Target, a YkgJ family cysteine cluster protein from a Xanthomonadales bacterium: MTERSCGPCTACCEGWLMSRHIEMSPGQPCQHCTRQGCAIYDERPEDPCRTFVCGWLQADSPLPEQLRPDLSGVVVMLDRKWRGRRIIKATPAGWTIPPDTLEKLMALARERSLPLTYLENLQKDGRYIGYRQMGYGPPEFVQAVQRSIGPSDIRVI

Starting minibinder: NFVLDSDDVSFSPEQIELIEEAIREIEEEYPGVDFVKARYNDTTLRVYLFDPESGTNFIIRYDKELNVLVLVILKPYDDSGWSLVEFIFIFN

The site centred on a target strand running from R132 to G137, flanked by helices bearing A109 and R110, and V142 to Q146, and by a loop bearing I149 to V156. The binder's fifth strand paired with the target strand through backbone hydrogen bonds, with W82 in the loop just before it. Residues numbered above 100 are the target's throughout, and the rest are the binder's. Every structure and binding outcome here was computed rather than measured.

The first design, S83E with E86R, was predicted to diminish binding and gave no reliable pose. S83 had made a backbone hydrogen bond with G137, and E86 a salt bridge with R132. Putting arginine opposite arginine was a plausible cause, though S83E may have contributed.

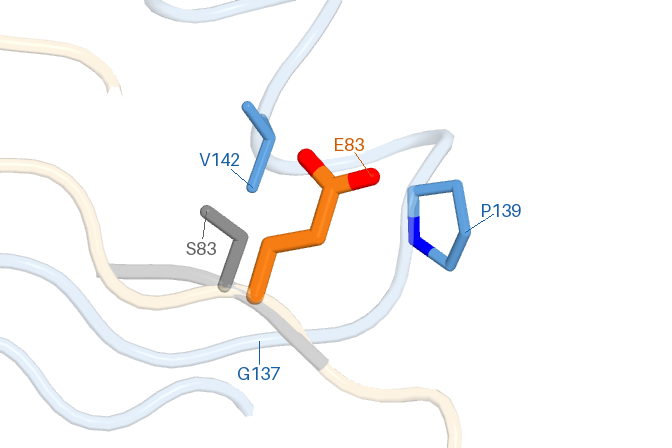
S83E near target G137, P139 and V142, with the old side chain gray, the new one orange and target residues blue. In every panel, a dashed line is a polar contact in that particular model; only those that persist from model to model count as bonds in the text.

With I73E and D78I, the modelled interface deteriorated, and the binder's placement was again uncertain. I73 had no consistent target contact, but D78 had hydrogen-bonded to Y136, which an isoleucine side chain cannot do.

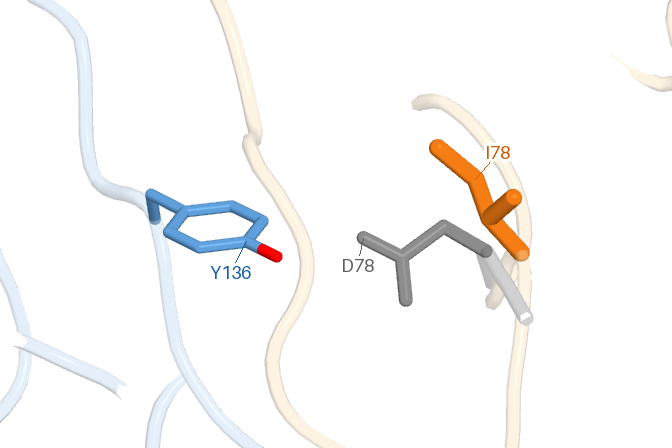
D78I beside target Y136, with the variant superimposed on the earlier pose.

W82S with I88Y was predicted to be damaging and also left the pose unresolved. The W82 indole had nestled among A109, R110, S113, L114 and Y136 to P138, while I88 lay against R132. Serine could hardly fill the indole's space, making it the likelier culprit.

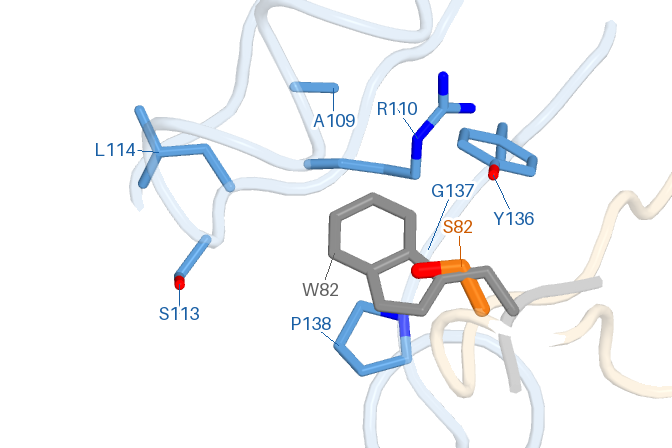
W82S among target A109, R110, S113, L114 and Y136 to P138.

L84E with F87L was predicted to be tolerated, with little net change. E84 exchanged Y118 and M134 for M106 while staying against Y136. L87 kept the backbone bond to Q133 and the packing on I154, but no longer reached V145 or I149. An aromatic ring thus seemed dispensable at 87, although the parent sequence stayed as it was.

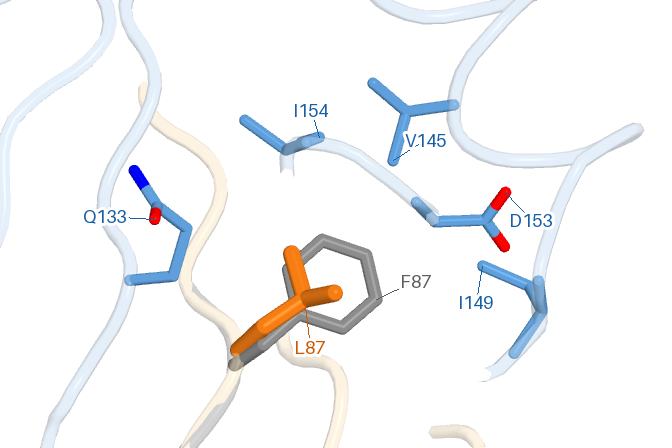
F87L with target Q133, V145, I149 and I154.

L66V and V85I made the modelled interaction stronger and entered the parent sequence. The binder's loop residue 66 lost only a glancing contact with P151. I85 kept the backbone bond to G135 and packed against V142 where valine had met V145, and W82 gained P115. Isoleucine suits a strand, and its extra carbon may have fitted the helix face better.

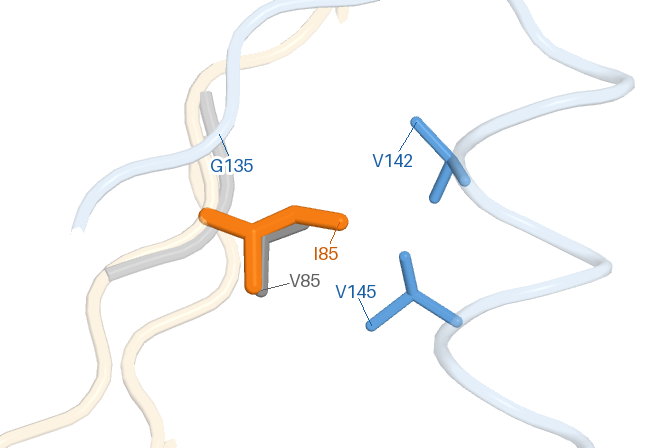
V85I with target G135, V142 and V145.

F87I with F89T was predicted to boost binding greatly, and both edits were carried forward. I87 stayed bonded to Q133 and packed on I149 and V156 instead of V145 and I149. F89 had by then only grazed Q133, whereas T89 packed on Y131 and formed a backbone bond with it. Smaller, β-branched residues may have let the strands pair more closely, but neither edit was tested alone.

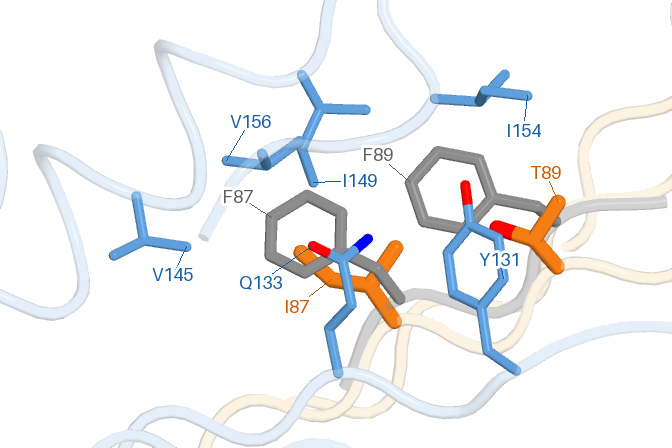
F87I and F89T with target Y131, Q133, V145, I149 and V156.

The modelled interface deteriorated sharply with I85L and E86R. L85 gave up V142 and Q146, which I85 had been touching, and picked up F141. R86 sat close to R132, replacing a salt bridge with like charges. The binder shifted, I87 left I149 and V156, and R61 lost its hydrogen bond to the G150 backbone. Repulsion would fit both designs containing E86R.

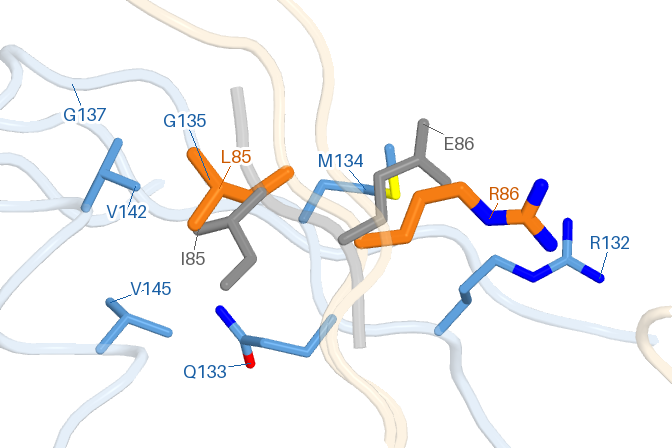
I85L and E86R with target R132, M134, G135, V142 and V145.

L74I with S83G was predicted to diminish binding. The contacts did not explain it: I74, on the binder's fourth strand, still met Q146, and G83 still bonded to G137. Glycine's flexibility may have loosened the start of the pairing strand.

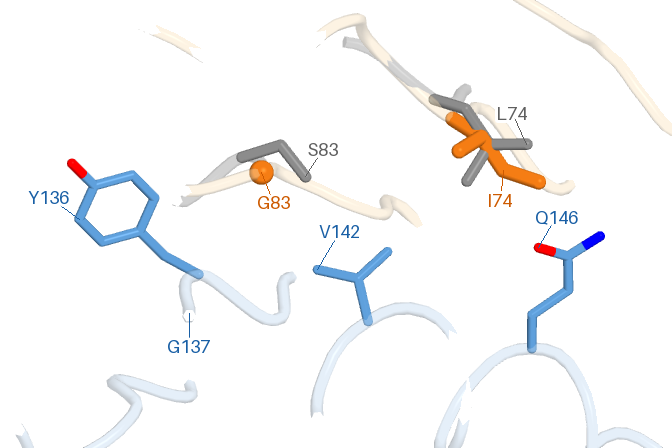
S83G and L74I with target Y136, G137, V142 and Q146.

After S80Q and I88S, the modelled interaction got weaker. Q80 made fuller contact with R110, and S88 hydrogen-bonded to R132 where isoleucine had packed against it. However, the pose moved, breaking the R61 bond to G150 and separating I85 from Q146 and I87 from I149. The new contacts apparently did not repay those losses.

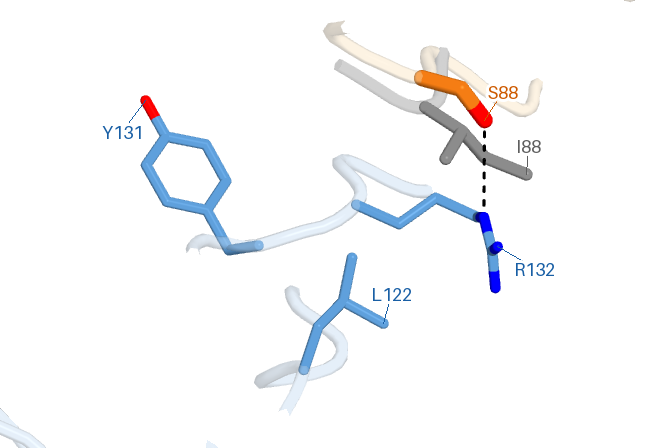
I88S with target L122, Y131 and R132.

L84V with I87Y was predicted to be damaging. V84 preserved leucine's contacts with M134 and Y136, while Y87 kept I149 but lost V156. T89 came away from Y131, backbone bond included, and L74 from Q146. A bulky ring at 87 may have disturbed pairing further along the strand.

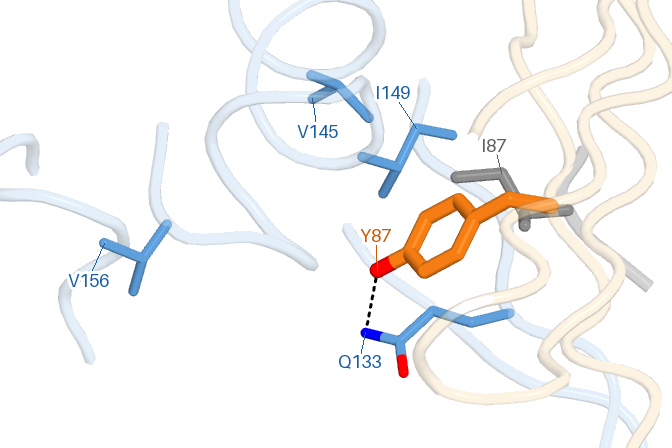
I87Y with target Q133, V145, I149 and V156.

Combining W82Y with the reversion I85V made the modelled interaction weaker. Y82 hydrogen-bonded to the backbones of A109 and L114 but lost the indole's packing on S113, L114 and P115. V85 fell short of V145 and Q146. Both edits reduced nonpolar surface, which probably outweighed the added hydrogen bonds.

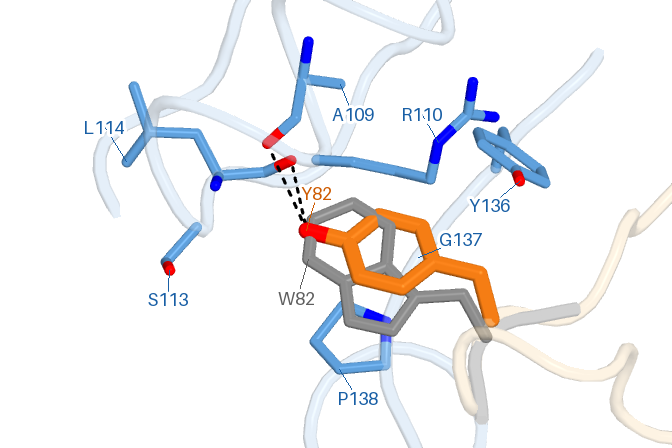
W82Y with target A109, R110, S113, L114 and Y136.

With L74F and I87D, the modelled interface deteriorated. F74 added V142 and V145 to its contact with Q146, but the binder moved and I85 lost Q146. D87 retained the backbone bond to Q133 while abandoning I149 and V156, as one might expect of a carboxylate beside an aliphatic patch.

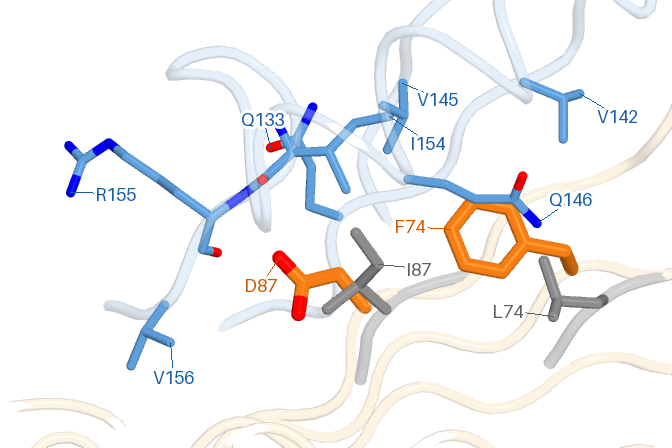
I87D and L74F with target Q133, V142, V145, Q146 and V156.

S83P with F91Y was predicted to be severely damaging. P83 touched P139 and V142, but the backbone bond to G137 disappeared, consistent with proline lacking an amide hydrogen. At the strand's other end, Y91 lost the backbone bond to I129 and the packing on G130, Y131 and I154. The pairing seemed to fray from both ends.

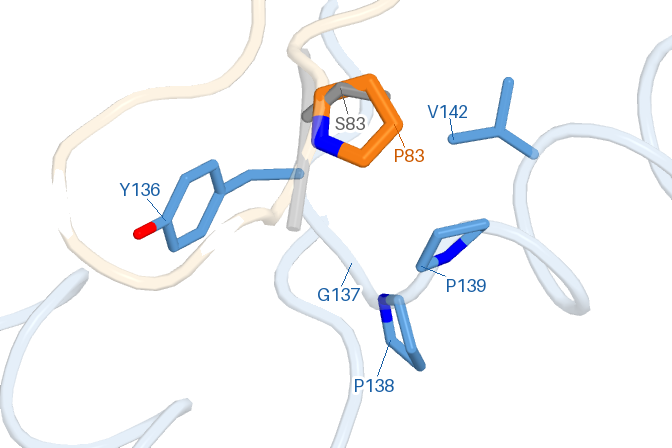
S83P with target G137, P138, P139 and V142.

T89I and I90F were predicted to be advantageous and joined the parent sequence. I89 traded the backbone bond and packing with Y131 for contact with I154. F90 had no persistent contact, where I90 had brushed L122 and I129. R61 gained a bond to the I149 backbone, while F91 left G130 and Y131. A better grip on the target's loop may have compensated, though the contacts gave no clear answer.

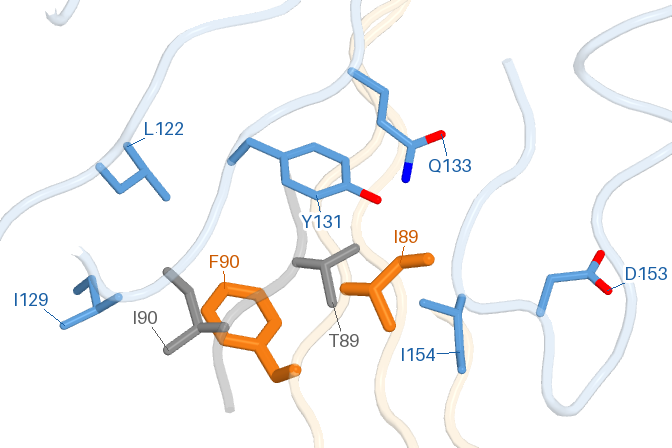
T89I and I90F with target L122, I129, Y131 and I154.

D63H with W82Y made the modelled interaction much weaker. H63, on the binder's third strand, pressed on P151, which aspartate had only skimmed. Y82 again exchanged packing on S113, L114 and P115 for hydrogen bonds to the target backbone. R61 lost G150 and I85 lost Q146, so the harm may have extended well beyond position 82.

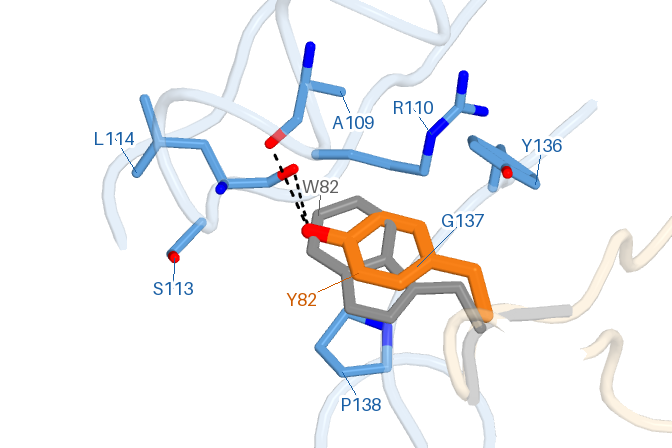
W82Y beside target A109, R110, S113, L114 and Y136 to P138.

W82Y with the reversion I89T was predicted to diminish binding. Y82 made the same hydrogen bonds and this time kept its packing on L114, but still missed S113 and P115. T89 lost I154 without recovering Y131. All the designs with Y82 fared worse than their parents, which suggested a preference for tryptophan, although each carried another edit.

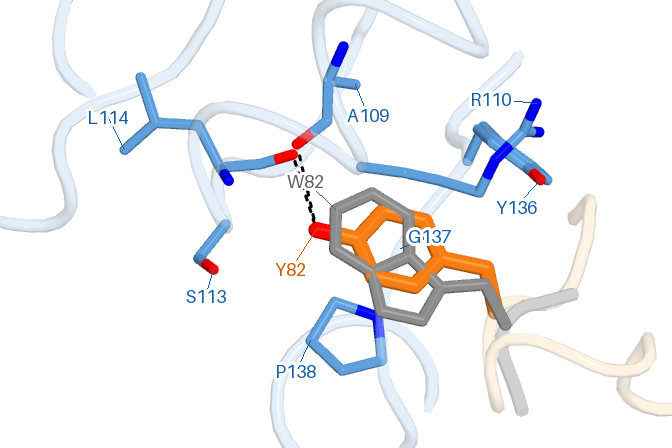
W82Y among target A109, R110, L114, Y136 and P138.

The best design therefore carried L66V, V85I, F87I, F89I and I90F relative to the start. It was predicted to bind far better, with a confidently modelled interface.

Final sequence: NFVLDSDDVSFSPEQIELIEEAIREIEEEYPGVDFVKARYNDTTLRVYLFDPESGTNFIIRYDKEVNVLVLVILKPYDDSGWSLIEIIIFFN

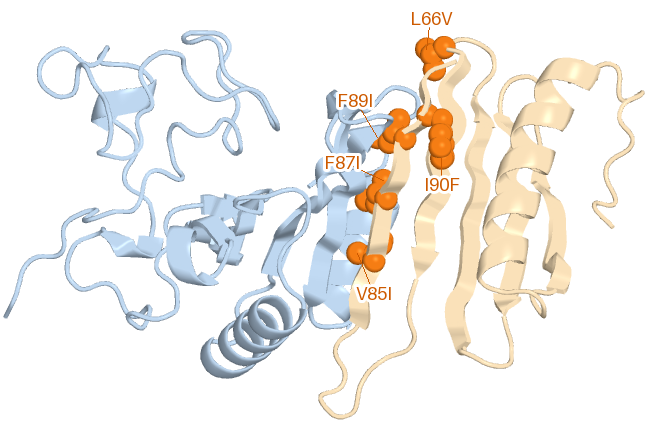
The final complex, with the target pale blue, the binder pale orange and side chains that differ from the start as orange spheres.

For this target, the predictions favored a binder strand paired through positions 83, 85 and 87 with G137, G135 and Q133. They favored tryptophan at 82, filling the space from A109 to P115 beside Y136, and isoleucines at 85 against the V142 helix, at 87 against I149 and V156, and at 89 against I154. I88 on R132 and F91 on I154 added nonpolar contact, while position 84 appeared more permissive. The favored polar contacts were E86 with R132, D78 with Y136, and R61 with the backbone of I149 and G150. With the caution that edits always came in pairs, the predictions argued against a smaller residue at 82, glycine or proline at 83, positive charge at 86, and tyrosine or aspartate at 87.